The target is an HDIG domain-containing protein from Gemella, and the sequence used here may cover only one domain.

Target sequence: MEEYLTTVFELFISKGKACKRSGFSLTLLAMETAEVSPIIAEKCSDILENWRLLLADGLFDRNLPEDVCNPISEWLFTSIQGALTANRIHKDEAFLLNIKTSIKFVATSSPETLREIFSRPDEDEIIA

Its binding site is a mostly helical surface, with hydrophobic side chains among charged ones and a loop alongside. The binder is an 81-residue minibinder that meets it with two helices.

Starting binder: SPEVEKDAMYQNHEQYDEFLRKLDDLLDNKAPYLTPEELRQEILKLVEDLQDNTFKTYKDKRKERRRQKREERRERRRGRH

The predicted pose of the binder on its target:
């Protein structure tokens, strides 16, 4: 689990050797186009949702209950955006290290602890 | 499988890097010579290409994996009776 979530995070934030921009640039494009070009912003939103779903699907495939996969992935995704924003404002990559801590917390916590923290009542069946 | 999951993840990353490279070129080298509408259309093309090339197949595989996993969990519950 930890290795998968770390890989998704590292790929999302990585800059290719020939590229000046990071995965955060799609978020900035969505924010800049929200009022001027809703079509572009909506497509950016759909692509960003696919990155969140990579996190959720990794949790699901690693046997977490389905009712926690979406809330946890939403928490990780928003935390990643917050860390990227803080890094951009303060020019301090230490904010990105917080994401590794969050990933380790998710990877090492019991399913009961994660359900207690993140569960939502309207998710798919967990128990019969 | 883990091997299929890794290939899809790295393919998505390669397509995203190519998108970012093309976006850099558009904004740095072409945008000064484009009208606002032309620039909007070029950006839309890049975003559509990324959407089509990286996540369509992933969404289909994701839905099938989740369906299979739900069915396995339901069968285990029935088997307890």
């Amino acid at each position: 689990m930890e290795e998968y979530l770390t890989t998704v995070f590292e790929l999302f934030i990585s800059k290719g050797k020939a590229c000046k921009r990071s995965g955060f640039s799609l978020t900035l494009l969505a924010m800049e186009t929200a009022e001027v070009s809703p079509i572009i912003a909506e497509k950016c939103s759909d692509i960003l949702e696919n990155w969140r779903l990579l996190l959720a699907d990794g949790l699901f495939d690693r046997n977490l209950p389905e009712d926690v996969c979406n809330p946890i992935s939403e928490w990780l995704f928003t935390s990643i955006q917050g860390a990227l924003t803080a890094n951009r404002i303060h020019k301090d990559e230490a904010f990105l290290l917080n994401i590794k801590t969050s990933i380790k917390f998710v990877a090492t916590s019991s399913p009961e602890t994660l359900r207690e923290i993140f569960s939502r009542p309207d998710e798919d069946e967990i128990i019969a | 499988s883990p091997e299929v999951e890794k290939d899809a993840m790295y393919q998505n990353h390669e397509q995203y890097d190519e998108f970012l490279r093309k976006l850099d070129d558009l904004l740095d080298n072409k945008a000064p010579y484009l009208t606002p509408e032309e620039l909007r259309q070029e950006i839309l093309k890049l975003v559509e290409d990324l959407q089509d090339n990286t996540f369509k197949t992933y969404k289909d595989k994701r839905k099938e994996r989740r369906r299979q996993k739900r069915e396995e969990r339901r069968e285990r519950r029935r088997g307890r009776h």

Every structure and outcome below comes from computation, and none is an experimental measurement. Each variant is built on, and compared with, the best design so far, called the current lead. Substitutions always refer to the binder.

## Variant 1: p.Glu48Pro

Glu48, in the binder's second helix, rests against target Lys43 and forms a salt bridge with it. What does proline do here?

Prediction: The variant ranks far worse, and no reliable bound arrangement emerges. Proline removes the charge and cannot donate a backbone hydrogen bond, so it probably disturbs the helix too.

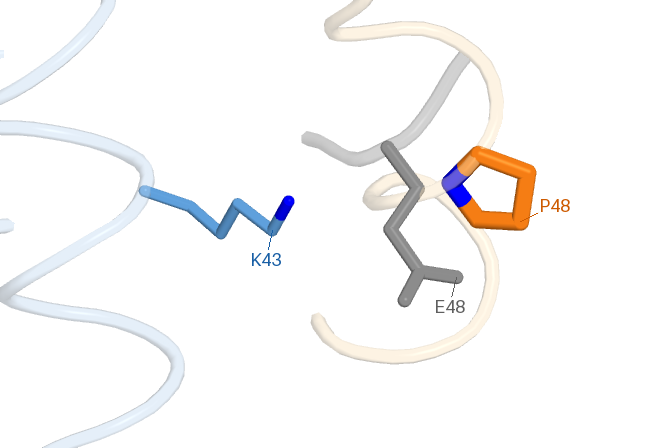
The p.Glu48Pro site beside target Lys43, with the old side chain gray, the new one orange and target residues blue. Dashes in these pictures mark polar contacts in a single prediction; the text goes by what most predictions agree on, which may be fewer bonds.

## Variant 2: p.Phe55Arg

Binder Phe55, in helix 2, lies against target Ile47, Asn50 and Trp51. What follows when a charged side chain replaces its ring?

Prediction: This design is predicted to bind far more tightly and becomes the current lead. Arg55 trades that packing for a salt bridge to target Asp46, while binder Thr54 and Tyr58 gain packing. A positive charge plausibly suits this acidic edge of the site.

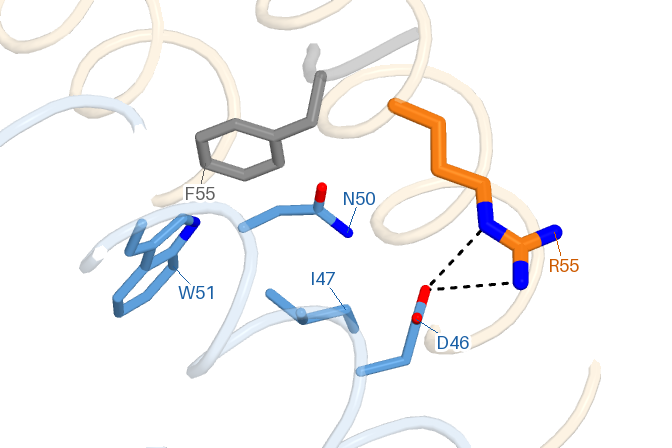
The p.Phe55Arg substitution among target Asp46, Ile47, Asn50 and Trp51.

## Variant 3: p.Arg40Phe

Early in helix 2, binder Arg40 touches Ser37 in a target loop. How does phenylalanine compare?

Prediction: It ranks far worse, and the complex cannot be modelled with confidence. A rigid, uncharged ring may suit this spot less than flexible arginine does.

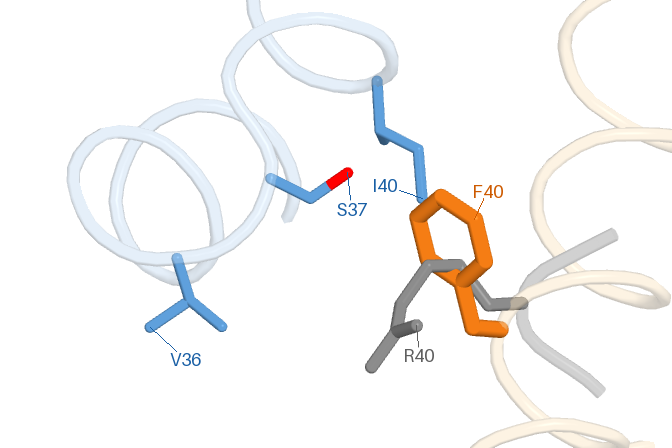
A view of p.Arg40Phe with target Val36, Ser37 and Ile40.

## Variant 4: p.Ala8Val

Binder Ala8, in helix 1, only grazes target Leu54. What comes of a larger side chain?

Prediction: The variant is expected to bind more weakly. Val8 does pack against Leu54, but binder Glu48 and Arg55 lose their salt bridges. The branched side chain may shift how the whole binder sits.

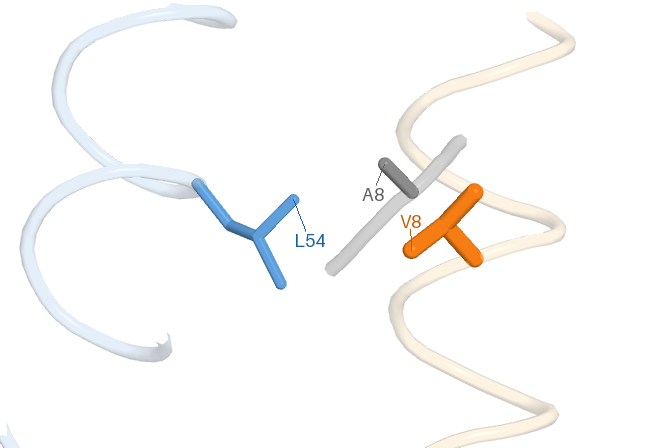
The p.Ala8Val substitution next to target Leu54.

## Variant 5: p.Glu5Asn

In the current lead, Glu5 of helix 1 makes no lasting contact with the target. Does a shorter, neutral amide matter?

Prediction: The design ranks better and takes over as the current lead. Asn5 hydrogen-bonds to target Tyr4 and the backbone of target Leu54, and packs against Tyr4 and Gly58. The amide probably helps by offering a hydrogen-bond donor and removing negative charge near target Asp61.

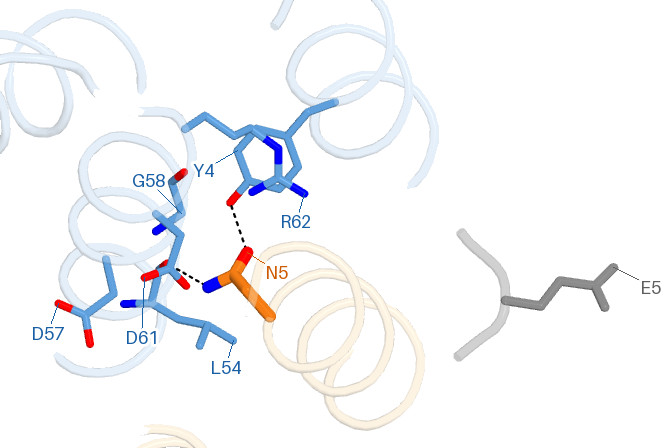
The p.Glu5Asn site near target Tyr4, Leu54, Gly58 and Asp61, with the old binder overlaid on the new pose.

## Variant 6: p.Ser1Arg

Ser1, in the loop at the binder's tip, brushes target Asp61. How does arginine fare there?

Prediction: Computed binding is far weaker. Arg1 finds no steady partner, and binder Asn5 loses its hold on target Gly58 and the Leu54 backbone. Disturbing that neighbor may explain the drop.

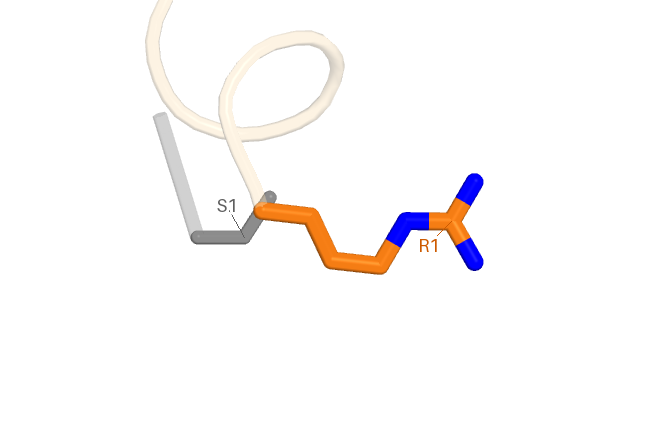
The p.Ser1Arg site, with no target residue near enough to draw.

## Variant 7: p.Tyr10Lys + p.Glu64Lys

Binder Tyr10, in helix 1, leans on target Leu11, while binder Glu64, in helix 2, has no regular partner on the target. What do lysines at both positions do?

Prediction: The ranking is about the same, so neither is kept. Lys10 only skims Leu11, Lys64 stays unengaged, and binder Arg62 loses its salt bridge to target Asp57. The contacts do not explain why these losses cost so little.

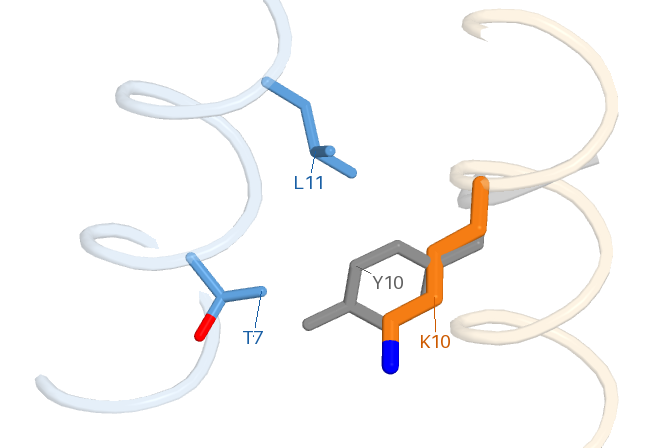
The p.Tyr10Lys substitution beside target Thr7 and Leu11.

## Variant 8: p.Lys6Arg

Binder Lys6, in helix 1, sits against target Thr7. Does the form of its positive charge matter?

Prediction: Modelled binding is essentially unchanged, and lysine stays. Arg6 lies near the like charge of target Arg62, apparently with little net effect.

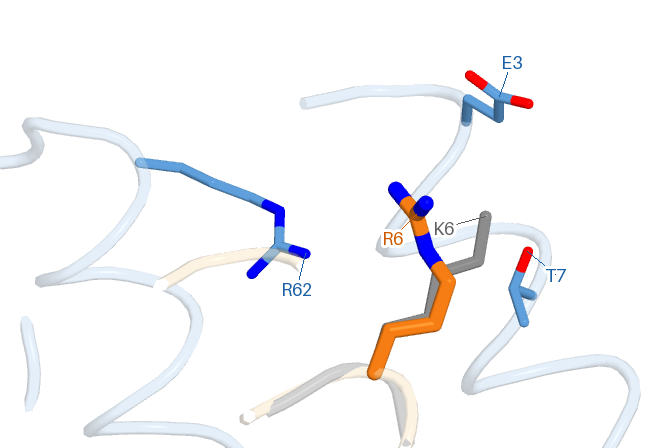
A view of p.Lys6Arg with target Glu3, Thr7 and Arg62.

## Variant 9: p.Leu27Ile

Late in helix 1, binder Leu27 meets Arg21 of the target's loop. What happens when its branch point moves toward the backbone?

Prediction: The variant ranks about level and is not adopted. Ile27 holds no steady target contact, which suggests that leucine's packing contributes little.

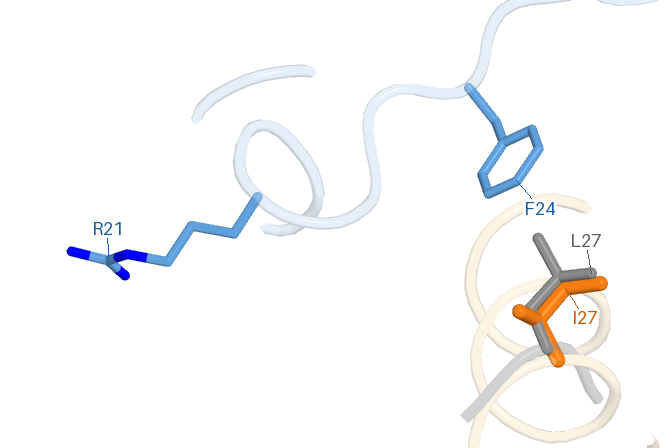
The p.Leu27Ile site near target Arg21 and Phe24.

## Variant 10: p.Arg55Pro

Binder Arg55 pairs with target Asp46 from the middle of helix 2. How does the design respond to proline?

Prediction: It ranks far worse, with no trustworthy placement on the target. As at position 48, proline probably distorts the helix as well as removing a salt bridge.

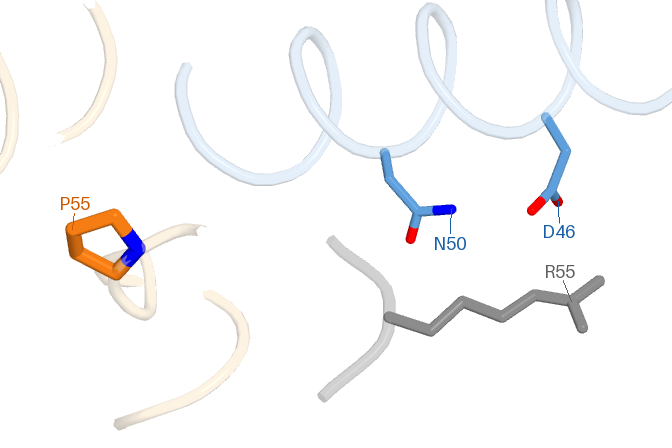
The p.Arg55Pro variant laid onto the earlier pose, beside target Asp46 and Asn50.

## Variant 11: p.Lys6Leu + p.Leu23Tyr

In the binder's first helix, Lys6 contacts target Thr7 and Leu23 contacts target Phe24. What do leucine and tyrosine do together?

Prediction: The variant is predicted to bind more tightly, and both substitutions enter the current lead. Leu6 packs against target Tyr4 and Tyr23 against Phe24, although binder Arg55 loses its salt bridge. A better fit to these target rings is plausible, but neither substitution can be credited alone.

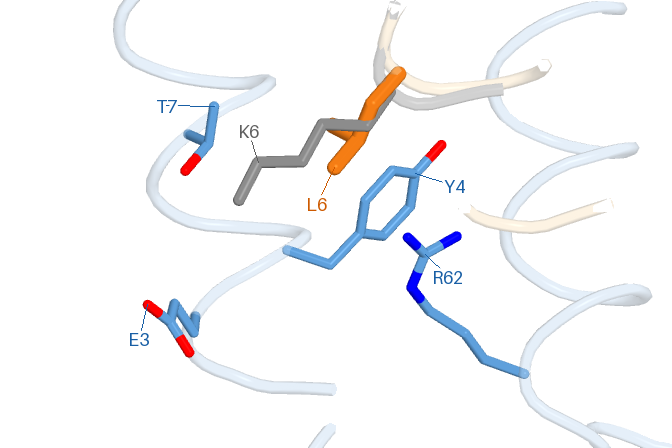
The p.Lys6Leu substitution among target Glu3, Tyr4, Thr7 and Arg62.

## Variant 12: p.Asp60Ser

Binder Asp60, in helix 2, touches target Leu53. What does a small, neutral serine change?

Prediction: The ranking hardly moves, and the current lead stands. Ser60 has no lasting target contact, while the bridge from binder Arg55 to target Asp46 returns. Gains and losses along the helix may cancel.

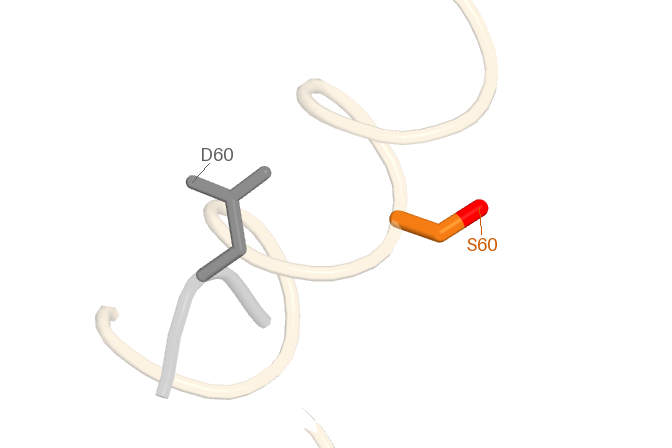
The p.Asp60Ser site, with the old binder overlaid on the new pose and no target residue close enough to show.

## Variant 13: p.Pro2Tyr + p.Lys59Trp

Binder Pro2, in helix 1, rests on target Asp61, and binder Lys59, in helix 2, on target Asp57 and Phe60. How do aromatic replacements fare?

Prediction: Together they rank worse. Tyr2 still meets Asp61, and Trp59 spreads across target Leu53, Ala56, Asp57, Phe60 and Cys69. These contacts do not explain the decline. Losing a positive charge near Asp57 might contribute, but the substitutions' effects cannot be separated.

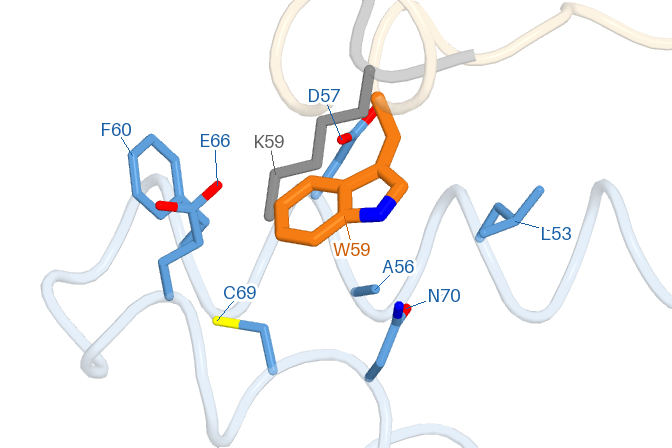
A view of p.Lys59Trp with target Leu53, Ala56, Asp57, Phe60 and Cys69.

## Variant 14: p.Asp17Asn

Binder Asp17, in helix 1, lies against target Gly16 and hydrogen-bonds to its backbone. What if the acid becomes an amide?

Prediction: Expected binding stays much the same, and aspartate remains. Asn17 only brushes target Lys15, Gly16 and Ala18. The hydrogen bond may be dispensable, or offset by contacts regained along binder helix 2.

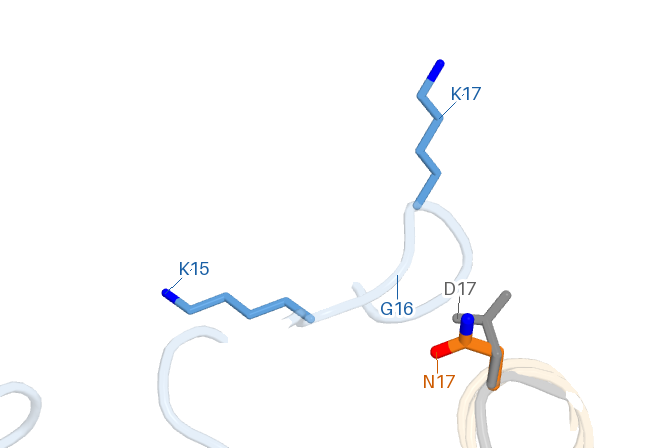
The p.Asp17Asn site beside target Lys15, Gly16 and Lys17.

## Variant 15: p.Arg40Tyr

In the current lead, Arg40 of helix 2 makes only glancing contact with target Ser37 and Ile40. What does tyrosine bring?

Prediction: This design is predicted to bind more weakly. Tyr40 packs against both and hydrogen-bonds to Ser37, but binder Tyr16, Asp24 and Leu44 lose packing elsewhere. Taken with phenylalanine's result, this suggests that a ring here unsettles the wider fit.

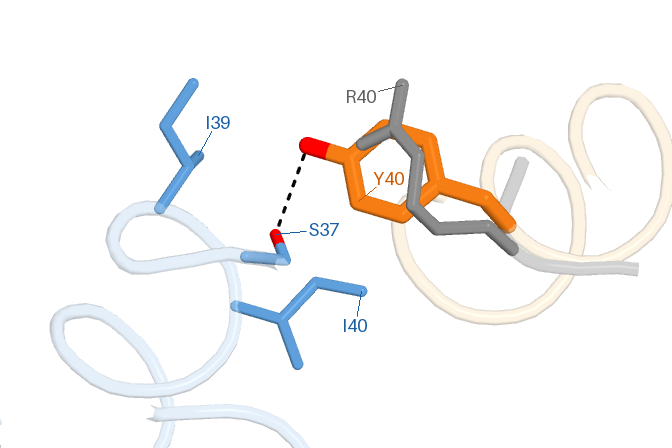
The p.Arg40Tyr substitution near target Ser37, Ile39 and Ile40.

## Variant 16: p.Lys61Phe

Binder Lys61, in helix 2, does not consistently touch the target. What effect does phenylalanine have?

Prediction: The variant ranks better and becomes the current lead. Phe61 settles against target Leu54 and Asp57, binder Thr54 gains packing, and binder Arg55 again pairs with target Asp46. The ring probably helps by covering hydrophobic surface at Leu54.

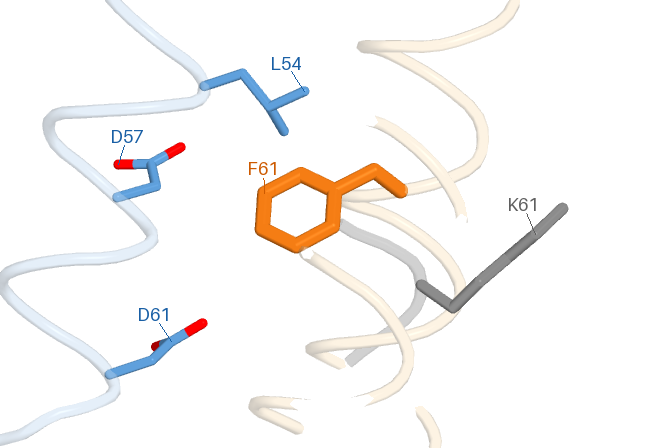
The p.Lys61Phe site with target Leu54, Asp57 and Asp61, the old binder overlaid on the new pose.

## Variant 17: p.Tyr58Thr + p.Phe61Arg

In helix 2, binder Tyr58 covers target Leu53 and Leu54 and hydrogen-bonds to target Asp57. Binder Phe61 also touches Leu54 and Asp57. How do threonine and arginine compare with these rings?

Prediction: Far weaker binding is predicted. Arg61 keeps the packing and forms a salt bridge to Asp57, but Thr58 merely grazes target Asn50, and binder Arg62 and Arg65 lose salt bridges. Lost aromatic cover and crowded positive charges may both contribute, though neither substitution is tested alone.

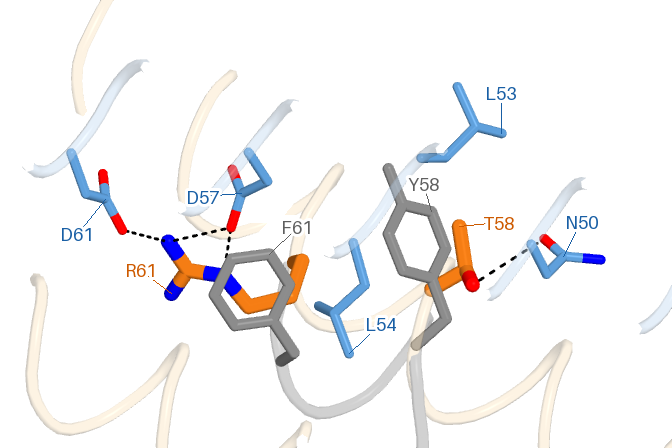
A view of p.Tyr58Thr + p.Phe61Arg with target Asn50, Leu53, Leu54, Asp57 and Asp61.

## Variant 18: p.Thr54Trp

Binder Thr54, in helix 2, sits against target Ile47 and Asn50. What happens with a much larger residue?

Prediction: The design ranks worse. Trp54 packs against Ile47 and target Trp51, while binder Asn12 and Tyr16 lose contact with Trp51. The new ring seems to compete for surface that helix 1 already uses.

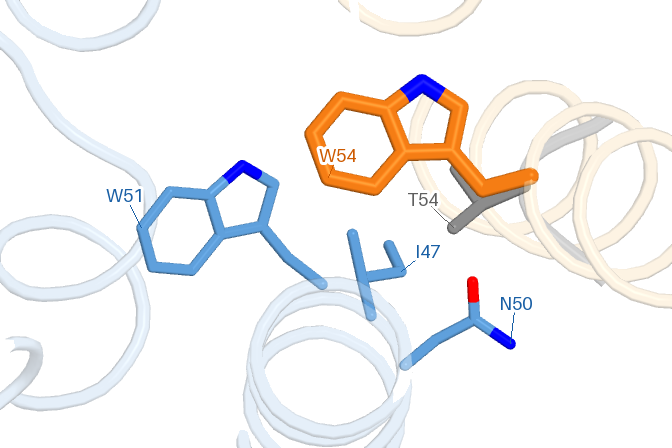
The p.Thr54Trp substitution among target Ile47, Asn50 and Trp51.

## Variant 19: p.Asp28Glu

Binder Asp28, in helix 1, forms salt bridges with target Lys20 and Arg21. Does the acid's length matter?

Prediction: The ranking is practically unchanged, so aspartate stays. Glu28 pairs only with Arg21, which may be enough at this loop.

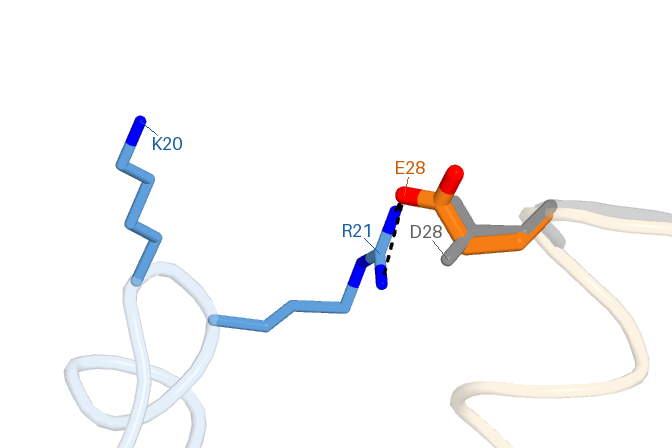
The p.Asp28Glu site beside target Lys20 and Arg21.

## The best design

Variant 16 is the best overall and ranks far better than the start, with a confidently modelled interface. It carries p.Glu5Asn + p.Lys6Leu + p.Leu23Tyr + p.Phe55Arg + p.Lys61Phe.

Final binder: SPEVNLDAMYQNHEQYDEFLRKYDDLLDNKAPYLTPEELRQEILKLVEDLQDNTRKTYKDFRKERRRQKREERRERRRGRH

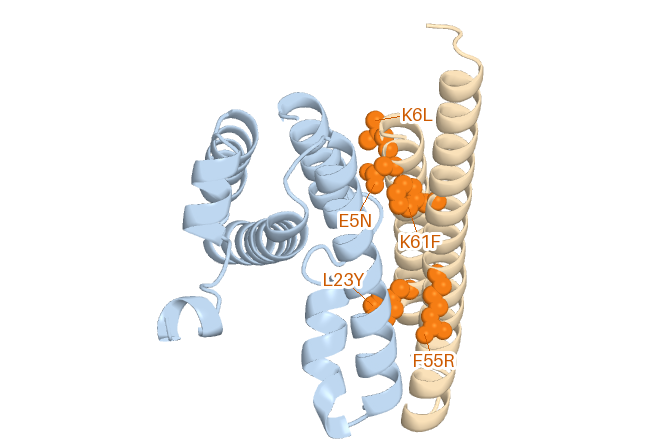
The final complex, with the target pale blue, the binder pale orange and side chains that differ from the start as orange spheres.

## What this target wants

The predictions favor a hydrophobic center bordered by matched polar groups. In that center, binder Tyr16 meets target Leu26 and Trp51, while binder Ile43, Leu44, Val47 and Leu50 line the target helix from Ile40 to Ile47. Aromatic rings at binder positions 58 and 61 cover target Leu54. Binder Leu6 and Tyr23, favored as a pair, meet target Tyr4 and Phe24.

Around the border, the predictions favor a small neutral amide at binder position 5 and arginine at 55, facing target Asp46. Binder Arg62 and Arg65 complement the target's acidic Asp57 and Asp61 patch. Acids at binder positions 24, 28 and 48 complement the target's basic loop and Lys43.

On the binder, the predictions argue against proline at 48 or 55, rings at 40, arginine at 1, and added bulk at 8 or 54. A larger side chain can gain contacts of its own while the design ranks worse, so the favored residue is one that fits alongside the rest of the interface.